Redesigning a nanobody against an Activator of Hsp90 ATPase-like protein

The surface this nanobody covers is made mostly of loops, with small contributions from helices and strands. It includes a cluster of aromatic and small nonpolar residues, stretches of exposed backbone, two neighbouring aspartates and several arginines. It belongs to an Activator of Hsp90 ATPase-like protein from Micromonosporaceae.

Target sequence: MTSRGYEDSALPPIVRELVVPIGPTEAFDLFTAKIADWWPRGFTAGGDDLVAVVLEPRVGGRLYERERDGSEHGWGEVGIWEFAERVALSWTHALRTPGATLVDVSFGPDGSATDVRLEHSGWHADQTADHARFADDGGWTAVLEAYRAKAAG

Starting nanobody: EVQLVESGGGLVQPGGSLRLSCAASGFTFSNAIFSWVRQAPGKGLEWIGRINMWGFEKYNPSLKSLVTISRDNSKNTLYLQMNSLRAEDTATYYCARLKDPDDINTEILDEEKFYWGQGTTVTVSS

Modelled complex:
Amino acid sequence: MTSRGYEDSALPPIVRELVVPIGPTEAFDLFTAKIADWWPRGFTAGGDDLVAVVLEPRVGGRLYERERDGSEHGWGEVGIWEFAERVALSWTHALRTPGATLVDVSFGPDGSATDVRLEHSGWHADQTADHARFADDGGWTAVLEAYRAKAAG
Amino acid sequence: EVQLVESGGGLVQPGGSLRLSCAASGFTFSNAIFSWVRQAPGKGLEWIGRINMWGFEKYNPSLKSLVTISRDNSKNTLYLQMNSLRAEDTATYYCARLKDPDDINTEILDEEKFYWGQGTTVTVSS
Repeated sequence: MTSRGYEDSALPPIVRELVVPIGPTEAFDLFTAKIADWWPRGFTAGGDDLVAVVLEPRVGGRLYERERDGSEHGWGEVGIWEFAERVALSWTHALRTPGATLVDVSFGPDGSATDVRLEHSGWHADQTADHARFADDGGWTAVLEAYRAKAAG
Repeated sequence: EVQLVESGGGLVQPGGSLRLSCAASGFTFSNAIFSWVRQAPGKGLEWIGRINMWGFEKYNPSLKSLVTISRDNSKNTLYLQMNSLRAEDTATYYCARLKDPDDINTEILDEEKFYWGQGTTVTVSS
């Protein structure tokens, strides 16, 4: 066996870090159980037809959206669930070139605040356009600003 | 200053195809939701479709088989591909950027919800 999945990626990980003014338990809960409260509708397949975004809180759990007509669009599957510390998912949402990637989010104490670090890795060489879109100002930066704004207020 | 400039309009024969472009400046293109809208002579605005930040498209059901919206974030450009054109597709075609990204119901064409381009005219005639 020589395959190690995303260790052979030709594109570098996308890393985003932010500090939110809530403790790690609350930051983790907001990111996971309350994802529908902050995830912007413009970054979903459904848009104005969206009725739910659900992250199932366990290894093997799904992250998905549900539309008004009952259809579902899978975003990923939980591979690591460490309450208040870390969640990692295989990730397929908004990839035009097939091939699952990895999104890994950690929550570290920073006094009464939390240092949140998101790493999106496991990119294949033929996913250059997808990688650029997530690395752009309209990618993770925009999505995580919605998270930060929700945490702040 | 937000600017949207359509181009690619002109005279085309029935059954033909045409691709319109919308060059955008003055804002972060990748953070925007865009619509294409048309207005036939003497008629109201007709929503064609929209494309969101991550490239998910929604279309007017009556036009879905005839049009494709795409975006190229590296060129700050929005596209409308039109196929199998008919005389009733004669119109001025506008690109529009939604002002409030949280108000994503673009089918309601309240003019104050969008920044508008000046339009490009397509005439379908023998």

Of the nanobody's three binding loops, CDR2 makes most of the starting contacts. Its W54 sits among target residues W39, F43, H93, A94, R133, F134, G139 and V143, and its F56 lies against the target's T44, A45, H93 and A94. CDR1 reaches the target around D136 and G138, while CDR3 meets it at R41 and D48.

Each mutant is built on the best design so far and compared with it, and all mutations are in the binder. Every structure and outcome here is computed, and none has been measured in an experiment.

1. The S30G/I104R/N105R mutant is predicted to bind less strongly. Beforehand, binder S30 hydrogen-bonds to target D136, binder I104 rests against target R41 and D48, and binder N105 grazes that same D48. The mutant cannot be placed reliably, so its contacts are unknown. Losing the serine hydroxyl could matter, as could bringing positive charges close to the target's R41.

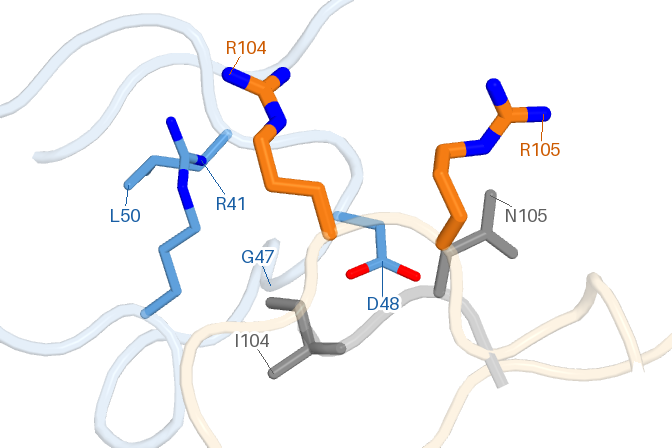
I104R and N105R beside target R41, G47, D48 and L50, with old side chains in gray, new ones in orange and target residues in blue. Throughout, dashed lines are the polar contacts of just the one model drawn; the text follows the consensus of the predictions, so the two can differ.

2. With R50S/W54F/F56R, modelled binding appears greatly diminished. Binder R50 only brushes the target's A45 to G47, but W54 and F56 supply much of the binder's packing. No dependable pose emerges. A plausible reading is that shrinking one aromatic side chain and swapping the other for a charge leaves the target's nonpolar patch poorly filled.

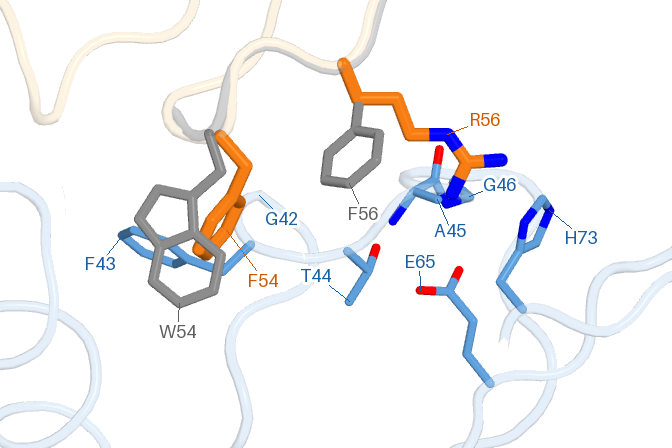
W54F and F56R, laid onto the earlier design's pose, with target G42 to G46, E65 and H73.

3. What K58Y/I104E/N105A does, in the prediction, is reduce binding. It removes the salt bridges from binder K58 to target D48 and D49, puts a carboxylate where binder I104 leans on D48, and trims the lightly touching binder N105. The new arrangement is uncertain, but a more negative binder probably suits this acidic loop less well.

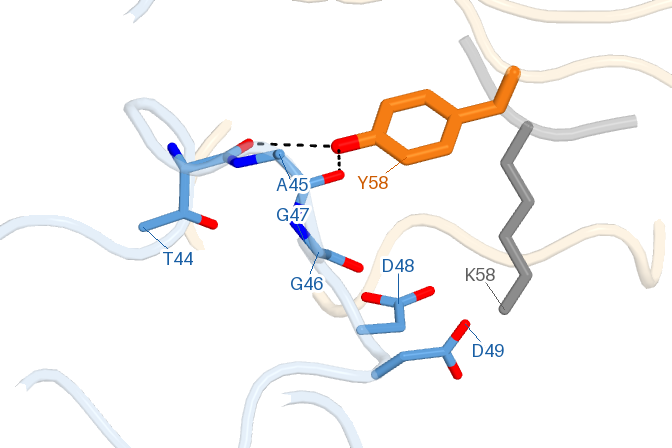
K58Y next to the target stretch from T44 to D49.

4. The computed effect of R50K/I104V on binding is an improvement, and both mutations are carried forward. Binder K50 forms a salt bridge with target D48, which the arginine did not, and the smaller V104 stays against D48 while no longer packing against target R41. Elsewhere, binder M53 and T106 gain backbone hydrogen bonds to target G42 and D48 respectively, and binder K58 settles against target G46. Binder N31 loses its hydrogen bond to target G138. The two shorter side chains may let the acidic loop fit more snugly, though their shares cannot be separated.

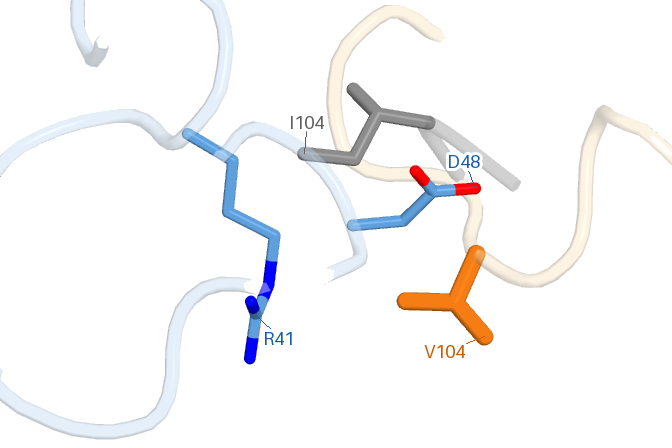
I104V with target R41 and D48, the old binder laid onto the new pose.

5. The K50R/W54M mutant is expected to bind far less strongly. It replaces the lysine paired with target D48, along with the tryptophan that fills the pocket around target F43 and F134 and hydrogen-bonds to the backbone of target G138. Its position on the target is unresolved. Methionine offers neither a broad ring nor an NH donor, which could explain a drop this large.

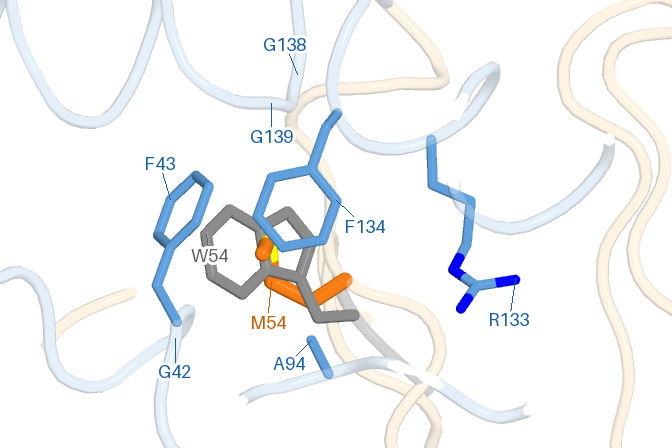
W54M among target residues including F43, A94, R133, F134 and G138.

6. In the presence of F56R/D102E/N105P, predicted binding is sharply diminished, and no clear binding mode remains. Binder F56 had covered the target around A45 and H93, binder D102 lay at the fringe near target P40 and R41, and the backbone of binder N105 hydrogen-bonded to target D48. Arginine may be a poor substitute for the ring, and proline, which lacks a backbone NH, may disrupt that bond.

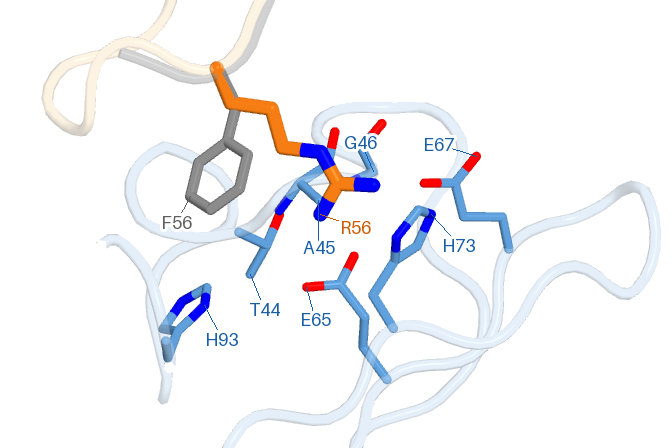
F56R, laid onto the earlier design's pose, with target residues including T44, A45, E65, E67 and H93.

7. What K50R/M53Q/W54M does, basically, is cut predicted binding steeply. It repeats the mutations of mutant 5 and also puts a polar amide in place of binder M53, which lies against target G42 and F43. The new contacts cannot be read with confidence. Since the other two mutations already fare badly together, this says little about glutamine itself.

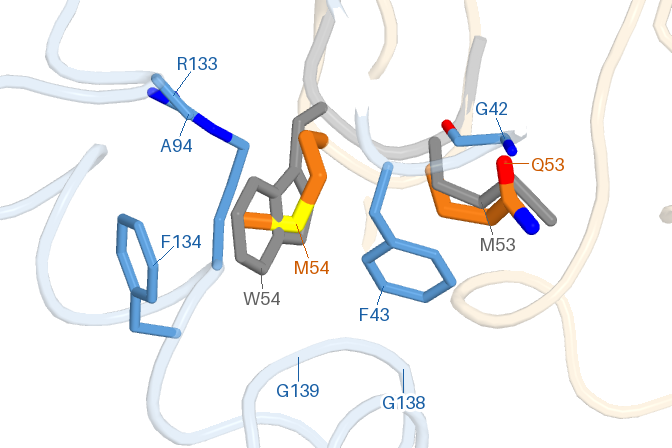
W54M and M53Q with target residues including G42, F43, A94, F134 and G138.

8. The effect of V104S/N105K, judged against the best design so far, is a large reduction in computed binding. Both original residues engage target D48, the valine by packing and the asparagine through its backbone. The mutant has no trustworthy pose. Serine may offer too little packing surface, and adding a lysine near the aspartate evidently does not rescue the pair.

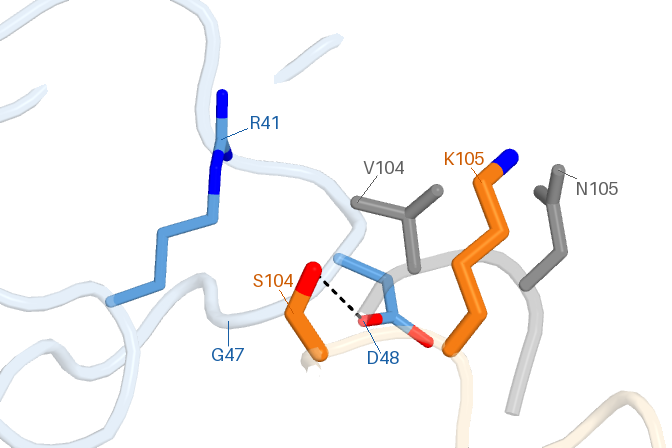
V104S and N105K beside target R41, G47 and D48.

9. The T28I/M53Q mutant is predicted to bind much less strongly. Binder T28 only skims target D137, whereas binder M53 packs against target G42 and F43 and shares a backbone hydrogen bond with G42. Losing methionine's nonpolar contact is a natural suspect, but without a reliable structure or a single mutant, T28I could also be responsible.

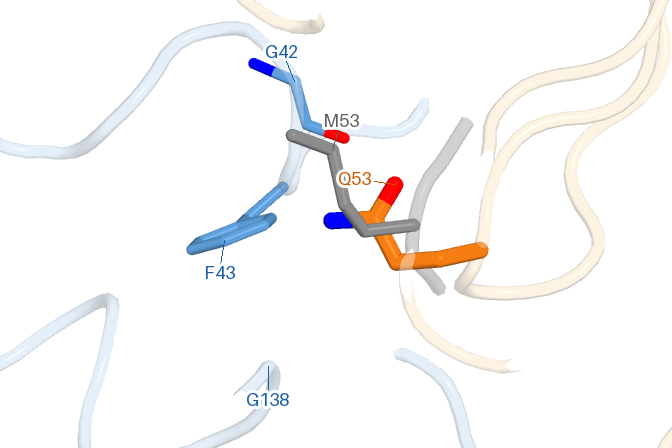
M53Q with target G42, F43 and G138.

10. With T28I/P101R, modelled binding appears heavily diminished, and the nanobody finds no settled position. Binder T28 and P101 make only glancing contact, with target D137 and G42 respectively, so the contacts do not explain the result. The proline may help shape CDR3, or T28I, shared with mutant 9, may be costly in itself.

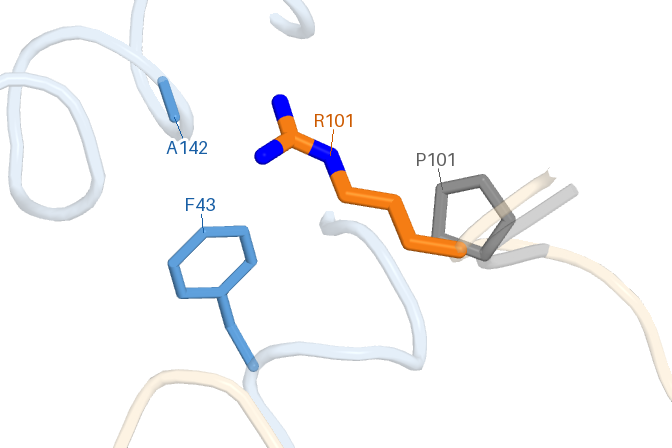
P101R with target F43 and A142.

11. What K50R/D103N does is leave predicted binding about as it was, so neither mutation is kept. Binder R50 loses the lysine's salt bridge and merely skirts the target's A45 to D48, while binder position 103 goes from a faint touch on D48 to no consistent contact. Binder M53 and N105 lose backbone hydrogen bonds, and binder K58 trades its packing against target G46 for a salt bridge with D48. One lysine may be covering for the other. This tolerance also points to W54M as the likelier cause of the drop in mutant 5.

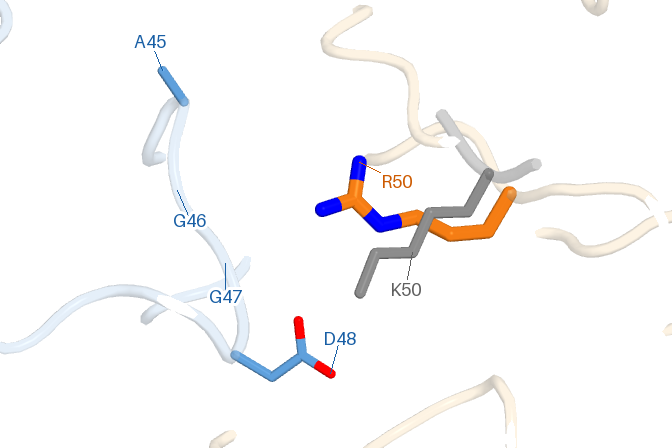
K50R alongside target A45, G46, G47 and D48.

12. The predicted effect of N105S/T106Y on binding is a large reduction. Binder N105 and T106 both hold target D48 through backbone hydrogen bonds, and the threonine side chain adds its own. The mutant's placement is too uncertain to interpret, but a bulky tyrosine, a changed neighbour or both might distort this stretch of CDR3.

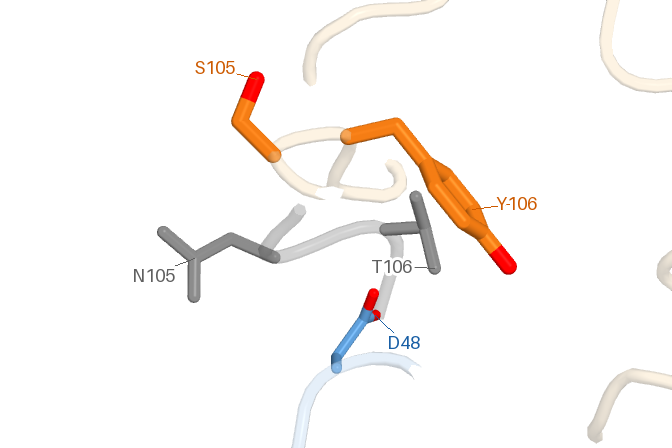
T106Y and N105S around target D48.

13. The G55E/F56Y mutant is predicted to bind far more strongly and becomes the best design so far. Where binder G55 had no lasting contact, E55 packs against target R96 and R133 and forms salt bridges with both. Binder Y56 keeps the phenylalanine's packing and adds hydrogen bonds to target H93 and the backbone of A94. Both mutations add polar contacts while preserving the aromatic core, so either could contribute.

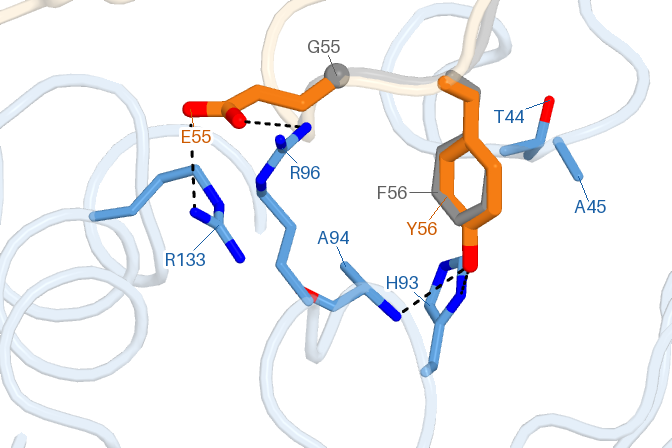
F56Y and G55E with target T44, A45, H93, A94, R96 and R133.

14. In the presence of N31M/M53L/W54F, computed binding falls a long way. Binder N31 had only light contact with target F43, G138 and A142, but binder M53 and W54 both packed against F43 at the heart of the site. No convincing pose is found. All the replacements are hydrophobic, which suggests that shape, and perhaps the tryptophan's hydrogen bond, matter beyond simple greasiness.

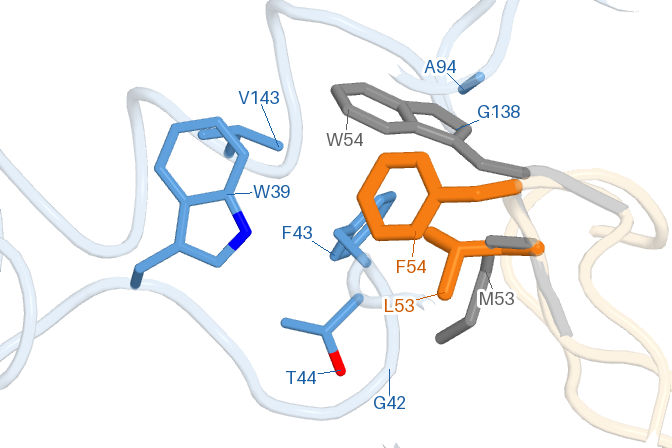
W54F and M53L, laid onto the earlier design's pose, with target residues including W39, F43, A94, G138 and V143.

15. What W54M/Y56F does is greatly reduce modelled binding. Binder M54 still touches target F43, A94 and F134, but loses the tryptophan's packing against W39, H93, R133, G139 and V143 and its hydrogen bond to G138. Binder F56 keeps the ring contacts and gives up the tyrosine's hydrogen bonds. The underfilled pocket looks like the greater loss, though the two mutations come together.

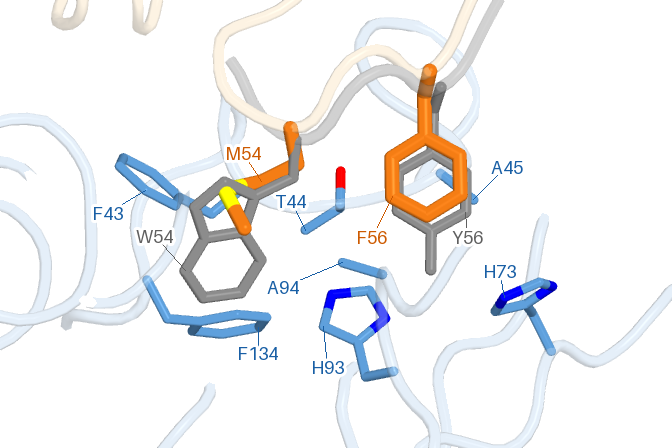
W54M and Y56F with target residues including F43, T44, H93, A94 and F134.

16. The effect of N31L/Y56F/T106R, judged against the best design so far, is a predicted improvement, and all three are kept. Binder L31 packs against target G138, which the asparagine hardly reached. Binder F56 again packs without hydrogen-bonding. Binder R106 keeps the backbone bond to target D48 and loses the side-chain one, although its charge may suit the acidic loop. Elsewhere, a close approach of like charges between binder E107 and target D49 disappears, as does a hydrogen bond from binder D102 to target R41. No single mutation can take the credit, but the tyrosine hydroxyl seems dispensable here.

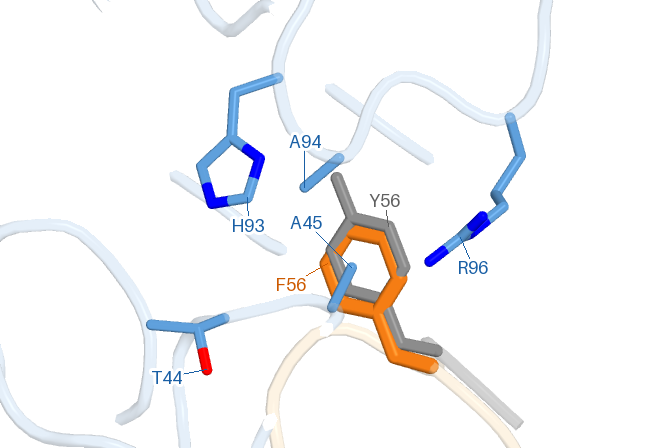
Y56F with target T44, A45, H93, A94 and R96.

The best design overall is mutant 16, which carries N31L/R50K/G55E/I104V/T106R relative to the start. Its interface is modelled with confidence, and it is predicted to bind far more strongly than the starting nanobody.

Final nanobody: EVQLVESGGGLVQPGGSLRLSCAASGFTFSLAIFSWVRQAPGKGLEWIGKINMWEFEKYNPSLKSLVTISRDNSKNTLYLQMNSLRAEDTATYYCARLKDPDDVNREILDEEKFYWGQGTTVTVSS

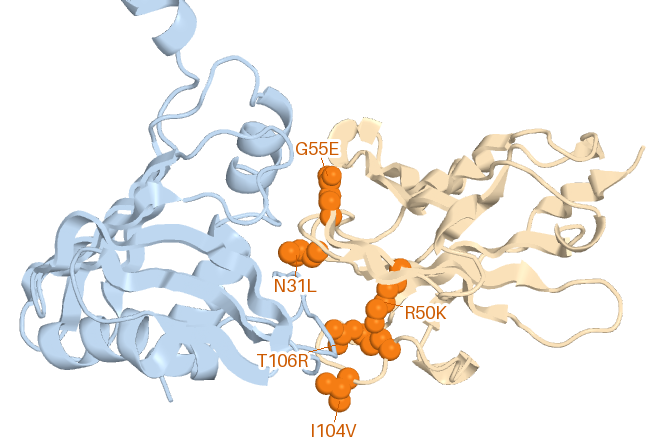
The whole final complex, with the target in pale blue, the binder in pale orange and the side chains that differ from the start as orange spheres.

Against this target, the predictions favor a binder built around CDR2. They favor tryptophan at binder position 54, filling the pocket lined by target W39, F43, H93 and F134, and an aromatic ring at 56, either phenylalanine or tyrosine. Alongside these, binder N52 hydrogen-bonds to the backbone of target G42 and T44, and binder M53 lies against target G42 and F43. Glutamate at binder position 55 appears well suited to target R96 and R133, although the final model shows a backbone hydrogen bond and packing there in place of the earlier salt bridges.

Around the target's acidic D48 and D49, the favored design has lysines at binder positions 50 and 58, a small nonpolar valine at 104, and a backbone at 105 and 106 that can hydrogen-bond to D48. Arginine at 106 and leucine at 31 belong to the best combination, without having been tested separately.

The predictions argue most consistently against replacing binder W54, since every mutant that does so fares far worse. Arginine at 56, substitutes for M53, polar or charged residues at 104, changes to N105, and T28I also appear only in designs predicted to bind less strongly. Each comes with other mutations, so treat these as cautions that single mutants would have to confirm.